The target was a DUF4232 domain-containing protein from Streptomyces.

Its sequence was: MADFQLVNCGTQPYVLEGYPRLSLRDDRDGPLEVSVEHGSAGITTGTPNLDAAPQRVTLAPGQAAVFGIVWRNLVTDGTVVATTARVLEVEPRPGAPRLSLRLASPVDLGNTGKLGLGPWQPLTR

The starting minibinder, 66 residues long, was: RRYSEELRGKDYLALPLRSDDGSRLFLGIVPMDDPGAPYEEMEFDSFDDLRAFLRDNLGADFEEPQ

The two are predicted to dock like this:
Amino acid sequence: MADFQLVNCGTQPYVLEGYPRLSLRDDRDGPLEVSVEHGSAGITTGTPNLDAAPQRVTLAPGQAAVFGIVWRNLVTDGTVVATTARVLEVEPRPGAPRLSLRLASPVDLGNTGKLGLGPWQPLTR
Amino acid sequence: RRYSEELRGKDYLALPLRSDDGSRLFLGIVPMDDPGAPYEEMEFDSFDDLRAFLRDNLGADFEEPQ
């Protein structure tokens, strides 16, 4: 499981709503076929942050929002090739510029082909 | 510095993140007004270094995210 924070480093409010759009790539920048599902129910249990209701988050300059992902490193079907993600692409809202992050710790999906995604939440202090 | 000039005074989204084991801090940045722009990834030894970079290069000054 991992959490990601998005910070508004601009001078204008930035509005987030619902869920980011995610894509995964391997270490050769090849796209991975991964089913990104909202919430944790298809992946695991006991992840309340991922199972929260989607909401609208407005970031003033300097404020941050957070979202989480969950996956299983599991190989259960000998005919399905295991996948490991090295790059996470994050589209914060529809049509926004994508952030392509090379992960220092790879996301090893085994051969599950699924990723659970939580909604944007405000990062409170 | 060239990227320093390109970053100051512009509107950016920044993605500070930790690795899966929590031991590394990274910062991804992308301009708000250029959806096709290349993303930049930078690693930092501490949040203080990351905050200093954001302040000095992106014009943002904010508290460490929880």

Every structure and every change in binding described here was predicted by computer, not measured.

In the first round, incorporating P16S was predicted to reduce affinity. P16 sat in the binder's first strand, against the target's Q5. With serine there, the binder could not be placed on the target with confidence, so there were no new contacts to explain the loss. The starting design remained the template, the best design so far and the one on which the next mutation was made.

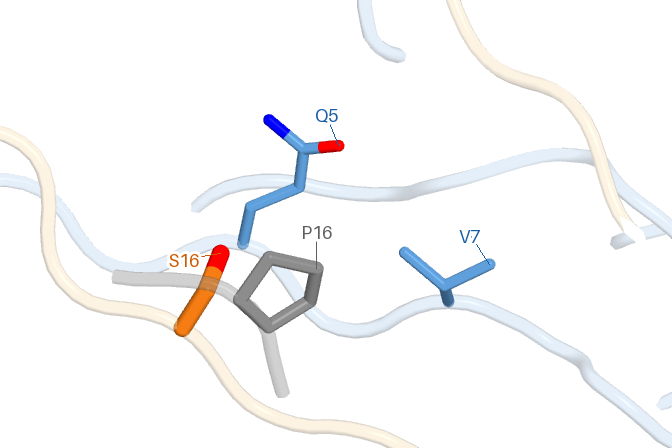
P16S is shown near target Q5 and V7, with the old side chain in gray, the new one in orange and target residues in blue. Dashes in these pictures mark polar contacts in a single prediction; a bond that most other predictions lack is treated as absent in the text.

Predicted binding strength for the Y39T variant was far higher than for the template. From a binder loop, tyrosine had hydrogen-bonded to the backbone of target S100 and rested against S100 and L101. Threonine kept the S100 interactions, gave up L101 and added a hydrogen bond to the backbone of target R98. A short polar side chain may have fitted this stretch of backbone better, outweighing some contacts lost by binder D11 and L15. Y39T became part of the template.

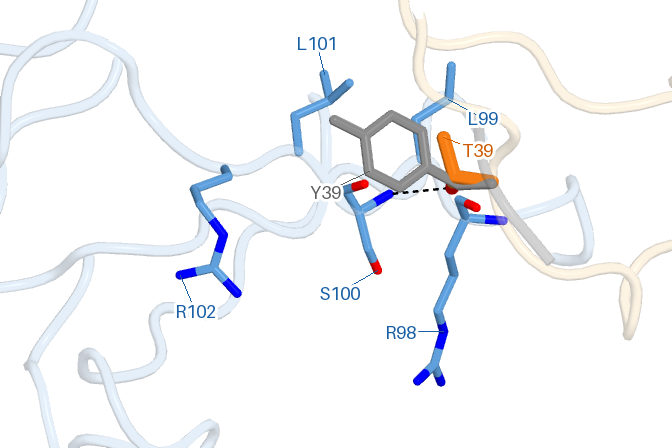
Y39T is shown beside the target stretch from R98 to R102.

The L15Y variant of the binder lost a great deal of predicted affinity. In the first strand, leucine had touched target L101, while tyrosine also reached L6 and L99 and hydrogen-bonded to the S100 backbone. Elsewhere, however, binder P16, T39 and A60 lost their packing against target V7, S100 and C9, respectively. The larger ring may have made room for itself at the expense of the wider interface.

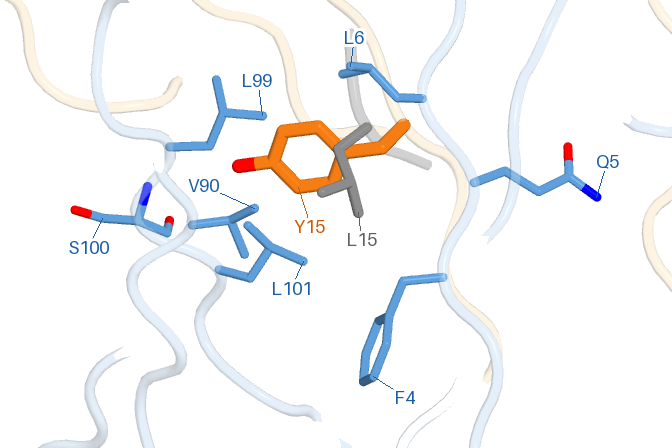
L15Y is shown among target residues including L6, L99, S100 and L101.

The D20G variant showed essentially unchanged binding in the prediction. This loop aspartate had hydrogen-bonded to target S105, and glycine reached the same partner through a backbone hydrogen bond, which suggested that the acidic side chain was dispensable. The template kept D20, since a tie did not displace it.

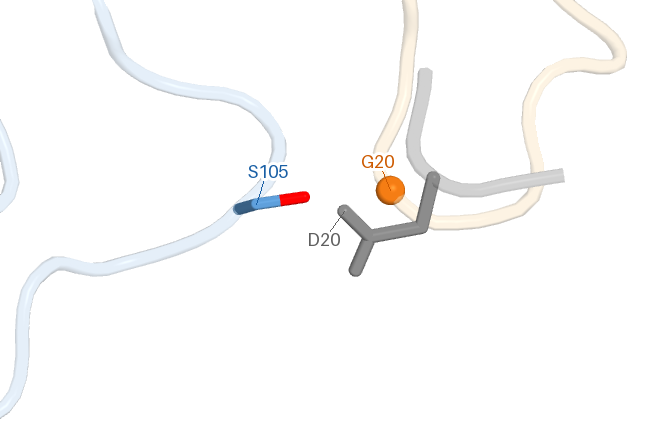
D20G is shown next to target S105.

For F62Y, computed binding to the target was steady. Near the binder's C-terminus, phenylalanine had lain against target V7, A64 and L123. Tyrosine kept only V7 of these and added a hydrogen bond to target Q5, which in turn lost its contact with binder P16. The polar gain may have roughly offset the lost packing, and F62 stayed.

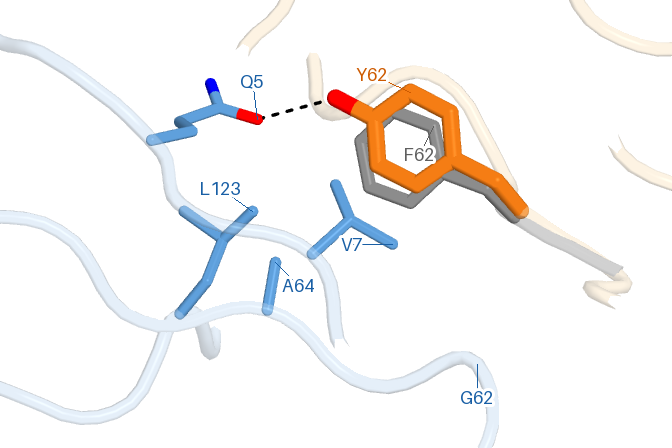
F62Y is shown with target Q5, V7, G62, A64 and L123.

When P35F was assessed, the binder was predicted to underperform the template by a wide margin. This loop proline had only grazed target G95, P97 and R98, and the phenylalanine variant had no reliable placement on the target. Such light contacts did not explain the drop. Proline may have held the loop in shape, or there may have been too little room for a ring of that size.

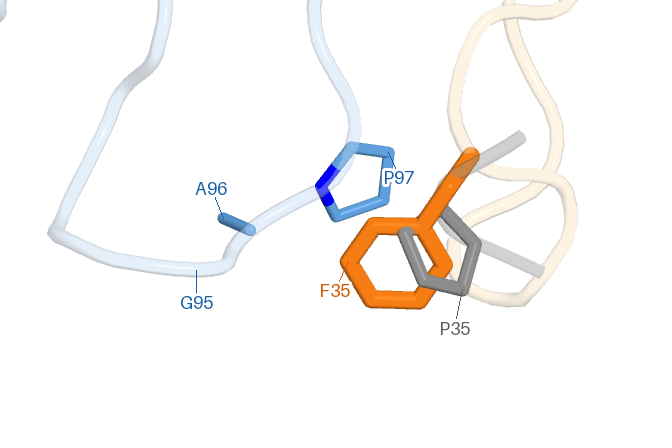
P35F is shown near target G95, A96 and P97.

Incorporating T39L was predicted to reduce affinity sharply. Threonine had hydrogen-bonded from its loop to the backbone of target R98 and S100, whereas leucine, which has no polar side-chain group, merely brushed L99, S100 and L101. Binder E41 also lost its hydrogen bond to the backbone of target R102. Binder D11 and L15 regained their earlier contacts, but those apparently counted for less than the polar attachment around position 39.

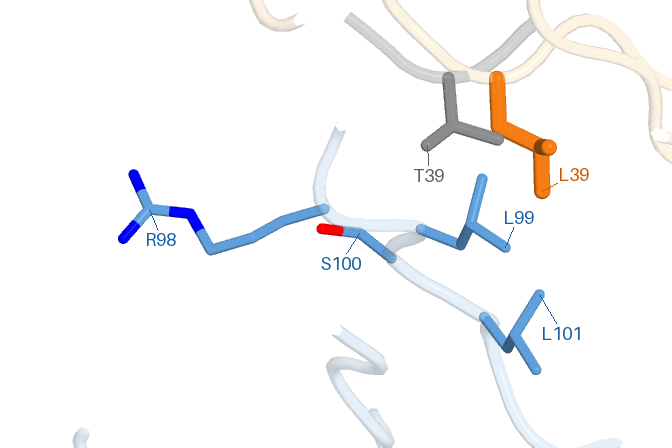
T39L is shown alongside target R98, L99, S100 and L101.

Modelled binding strength for the Q66D variant seemed level with the template. The binder's terminal glutamine had leaned on target R125, and aspartate found no lasting partner, despite carrying the opposite charge to that arginine. A contact between two chain ends was perhaps too mobile to matter much. The mutation was not kept.

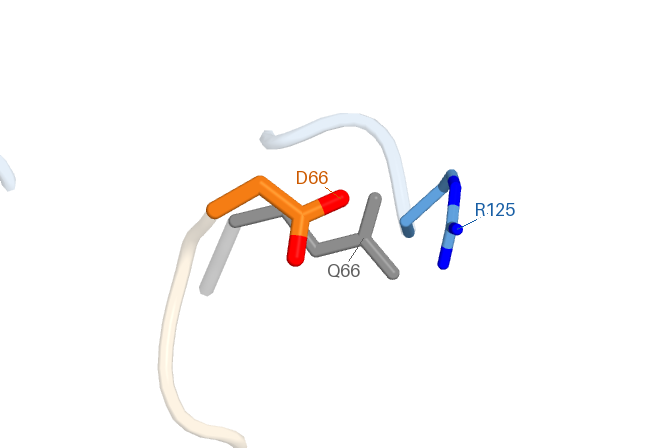
Q66D is shown with target R125.

The L13I variant of the binder lost predicted affinity. Leucine in the first strand had nestled against target L6 and Y14, and isoleucine kept both while adding L99. Other contacts shifted in both directions: binder D11 and M32 made gains, while binder P16 and P65 came away from target V7 and L123. The contacts gave no clear reason for the loss, though branching closer to the backbone may have altered how the strand sat.

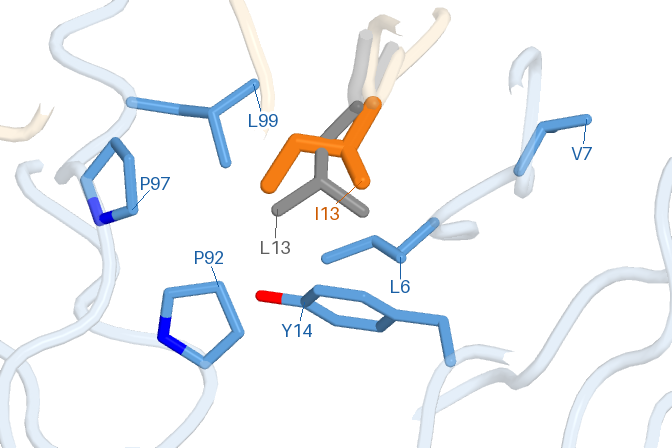
L13I is shown among target residues including L6, Y14 and L99.

The P35L variant showed greatly reduced binding in the prediction. As with phenylalanine, the proline's glancing contacts with target G95, P97 and R98 gave way to a complex whose arrangement was uncertain. An aromatic and an aliphatic replacement had now fared alike, consistent with a loop that needed either proline's rigidity or its compactness.

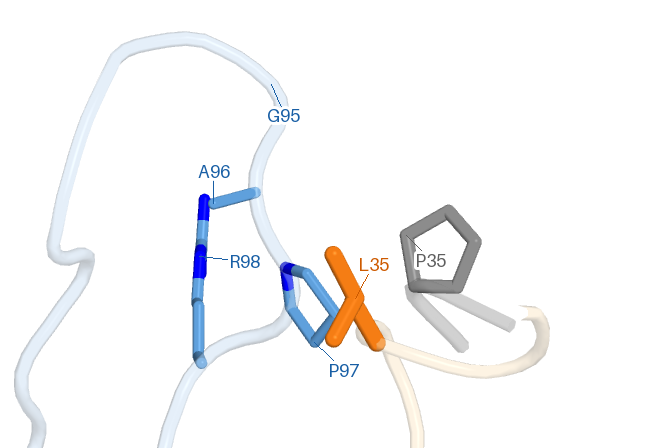
P35L is shown with the variant laid onto the earlier design's pose, near target G95 to R98.

For L17A, computed binding to the target was lower. This first-strand leucine had spanned target F4 and L101, but alanine reached only L101. Binder L13 and L15 picked up hydrophobic contacts nearby, yet these apparently did not make up for losing the contact with F4. The template retained L17.

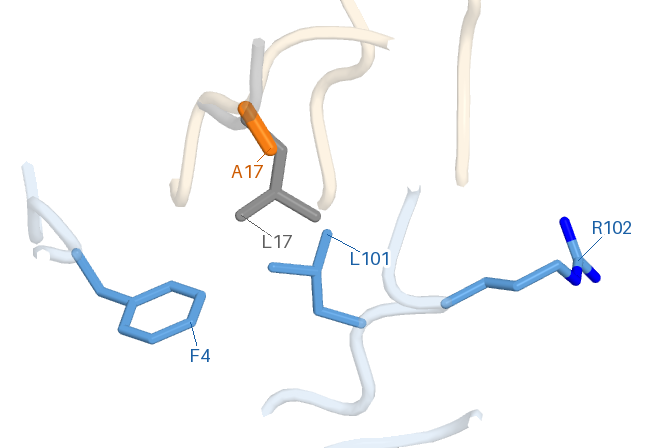
L17A is shown with target F4, L101 and R102.

When P16I was assessed, the binder was predicted to outperform the template by a wide margin. Proline had rested on target Q5 and V7, whereas isoleucine formed a backbone-to-backbone hydrogen bond with Q5, extending the pairing between the binder's first strand and the target's strand. Binder L13 gained target L99, and binder L15 gained F4 and V90, although binder L17 let go of L101.

Proline lacks the backbone NH used in strand pairing, but serine has one and had done worse than proline. The likely advantage of isoleucine was that it combined that NH with a beta-branched side chain that favors an extended strand. P16I joined Y39T in the template.

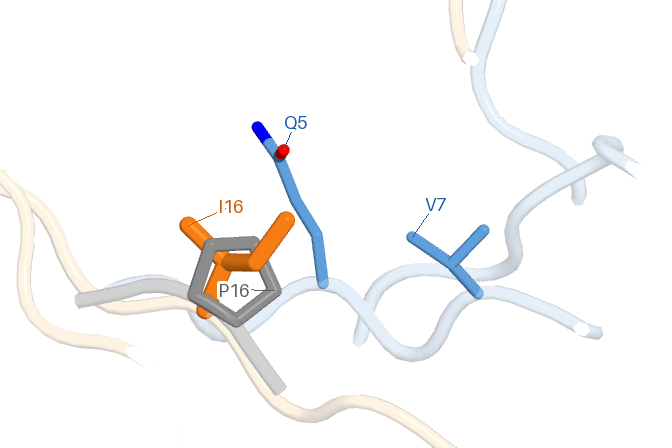
P16I is shown beside target Q5 and V7.

Incorporating A14M was predicted to reduce affinity severely. Both residues paired through the first strand's backbone with target V7, and methionine also laid its side chain on V7 and C9. Binder Y12 gained packing on target C9 too, but binder L58 and A60 lost it, and binder F62 left target A64. Alanine's small size had probably left room for the binder's helix and tail to close onto the target.

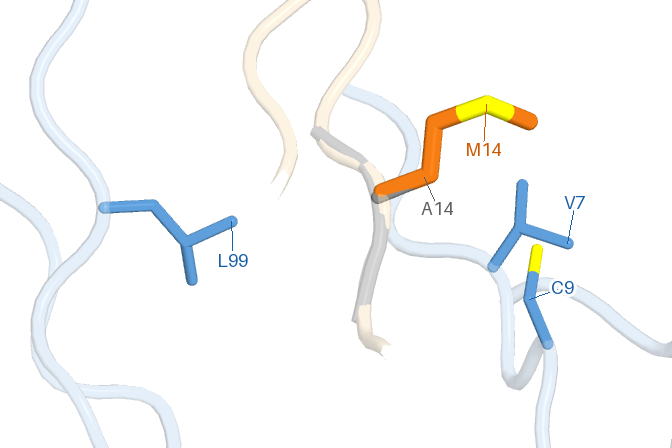
A14M is shown with target V7, C9 and L99.

Predicted binding strength for the P31N variant was about level with the template. In the second strand, proline and asparagine alike only skimmed target P97. Binder Y12 gained a backbone hydrogen bond with target G10, and binder P35 settled against P97, but neither brought an evident benefit. P31 stayed in place.

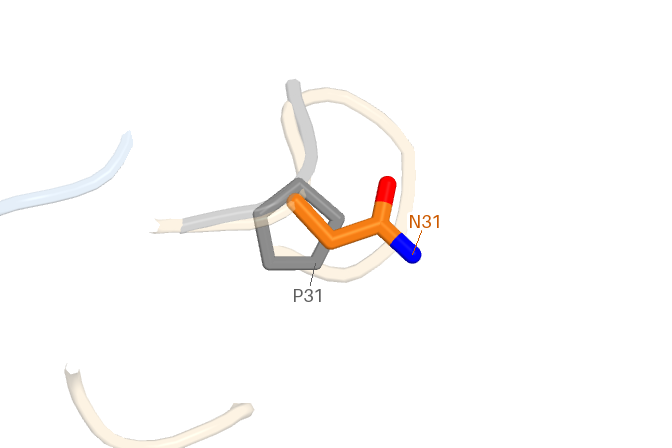
P31N is shown alone, with no target residue close enough to be drawn.

The D11N variant of the binder kept its predicted affinity. In the loop before the first strand, asparagine did what aspartate had done, touching target G10 and hydrogen-bonding to the backbone of T11. The negative charge therefore seemed unnecessary, and the template was left as it was.

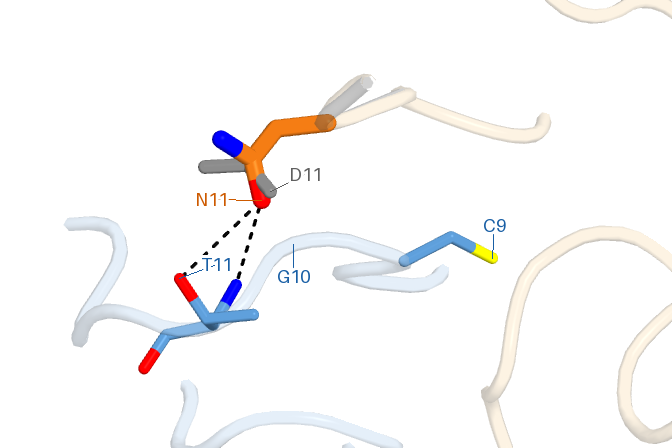
D11N is shown near target C9, G10 and T11.

The T39W variant showed reduced binding in the prediction. Tryptophan preserved the loop's hydrogen bond to the backbone of target S100 and spread its packing from S100 to L99 and L101. Like tyrosine, it offered a hydrogen bond and a broad surface, yet trailed threonine. Taken with the leucine result, this suggested that the position suited a side chain that was both compact and polar.

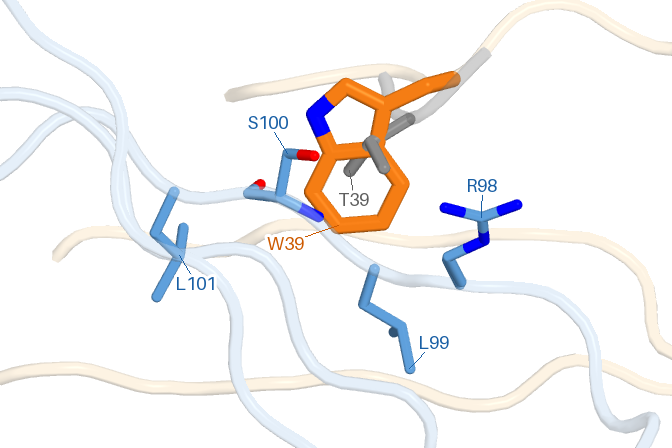
T39W is shown against target R98 to L101.

For E41V, modelled binding to the target was lower. From the third strand, glutamate had both touched target L101 and hydrogen-bonded to the backbone of R102. Valine preserved the packing but had no side-chain group to accept a hydrogen bond, making that missing bond the likeliest cause.

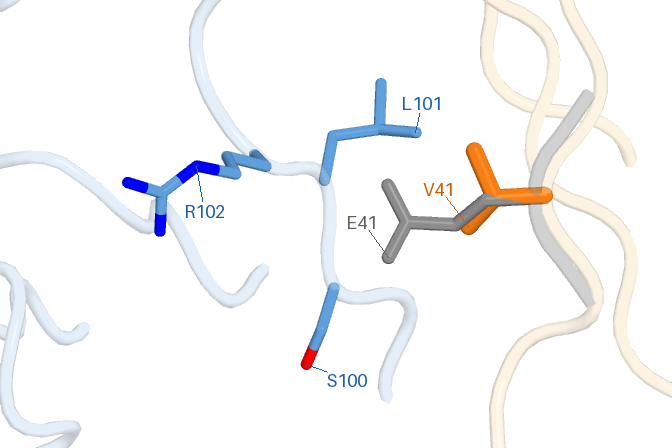
E41V is shown with target S100, L101 and R102.

When L15F was assessed, the binder was predicted to underperform the template. Leucine in the first strand had by now settled among target F4, V90, L99 and L101. Phenylalanine kept all of these and also reached L6, F67 and W120, so lost contacts were not the explanation. As with tyrosine, an aromatic ring may have been too bulky or too rigid to sit comfortably in this hydrophobic patch.

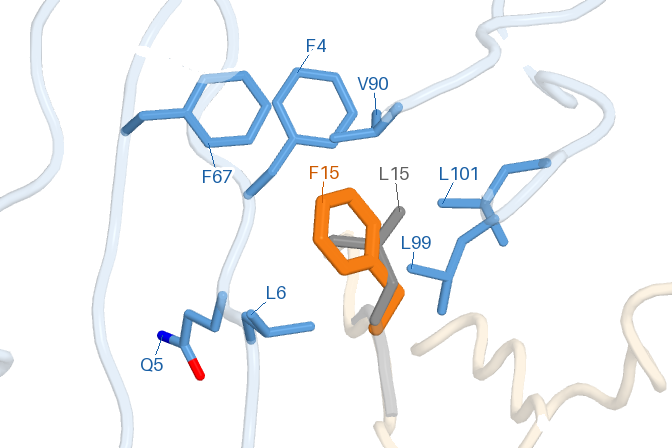
L15F is shown among target residues including F4, L6, F67, V90, L99 and L101.

Incorporating G28A was predicted to leave affinity about the same. Glycine in the second strand had lain at the edge of contact with target L99 and L101, and alanine only brushed these and S100. Target L101 traded binder L15 for L17, and binder T39 regained its hydrogen bond to the backbone of target R98. The extra methyl group seemed to be tolerated, but it was not carried forward.

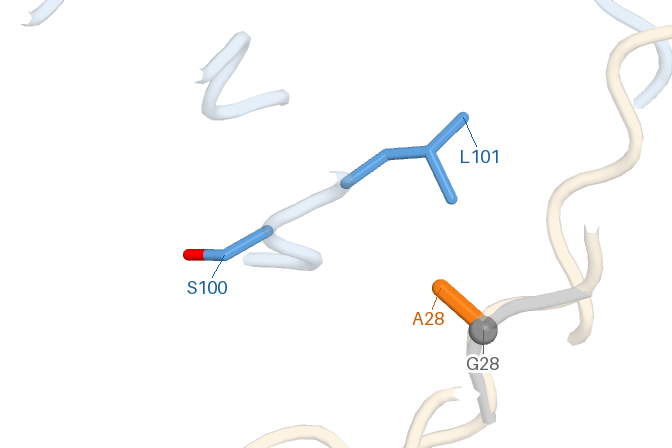
G28A is shown near target S100 and L101.

The best design overall was the template carrying Y39T and P16I. It was predicted to bind far better than the starting design, and its interface was modelled with confidence.

Its sequence was: RRYSEELRGKDYLALILRSDDGSRLFLGIVPMDDPGAPTEEMEFDSFDDLRAFLRDNLGADFEEPQ

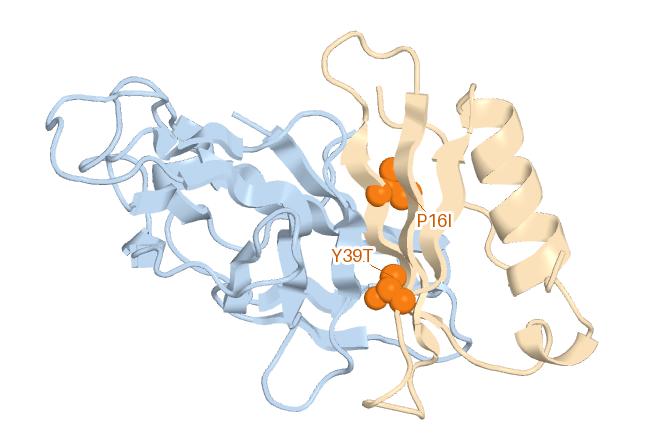
The whole final complex is shown with the target in pale blue, the binder in pale orange and the side chains that differ from the start as orange spheres.

What, then, did this target want from a binder? The predictions favored a strand that paired with its own, with binder Y12, A14 and I16 bonding backbone to backbone with target C9, V7 and Q5. Position 16 did best with strand-forming isoleucine, and position 14 with small alanine, which seemed to let binder L58, A60 and F62 reach the target. Leucines at 13, 15 and 17 covered the hydrophobic surface formed by target F4, L6, Y14, V90, L99 and L101, and each was preferred to the replacements tried.

Along the target's other stretch, the predictions favored polar side chains that could bond to backbone: a compact threonine at binder position 39 for target S100, and a glutamate at 41 for target R102. Binder positions 11, 20, 28, 31, 62 and 66 each tolerated the one substitution tried. The things to avoid were serine or proline at 16, a long side chain at 14, isoleucine at 13, aromatic rings at 15, a shortened side chain at 17, bulky replacements for P35, large or nonpolar residues at 39, and the loss of the polar group at 41. Throughout, a side chain that touched more of the target was no guarantee of better predicted binding.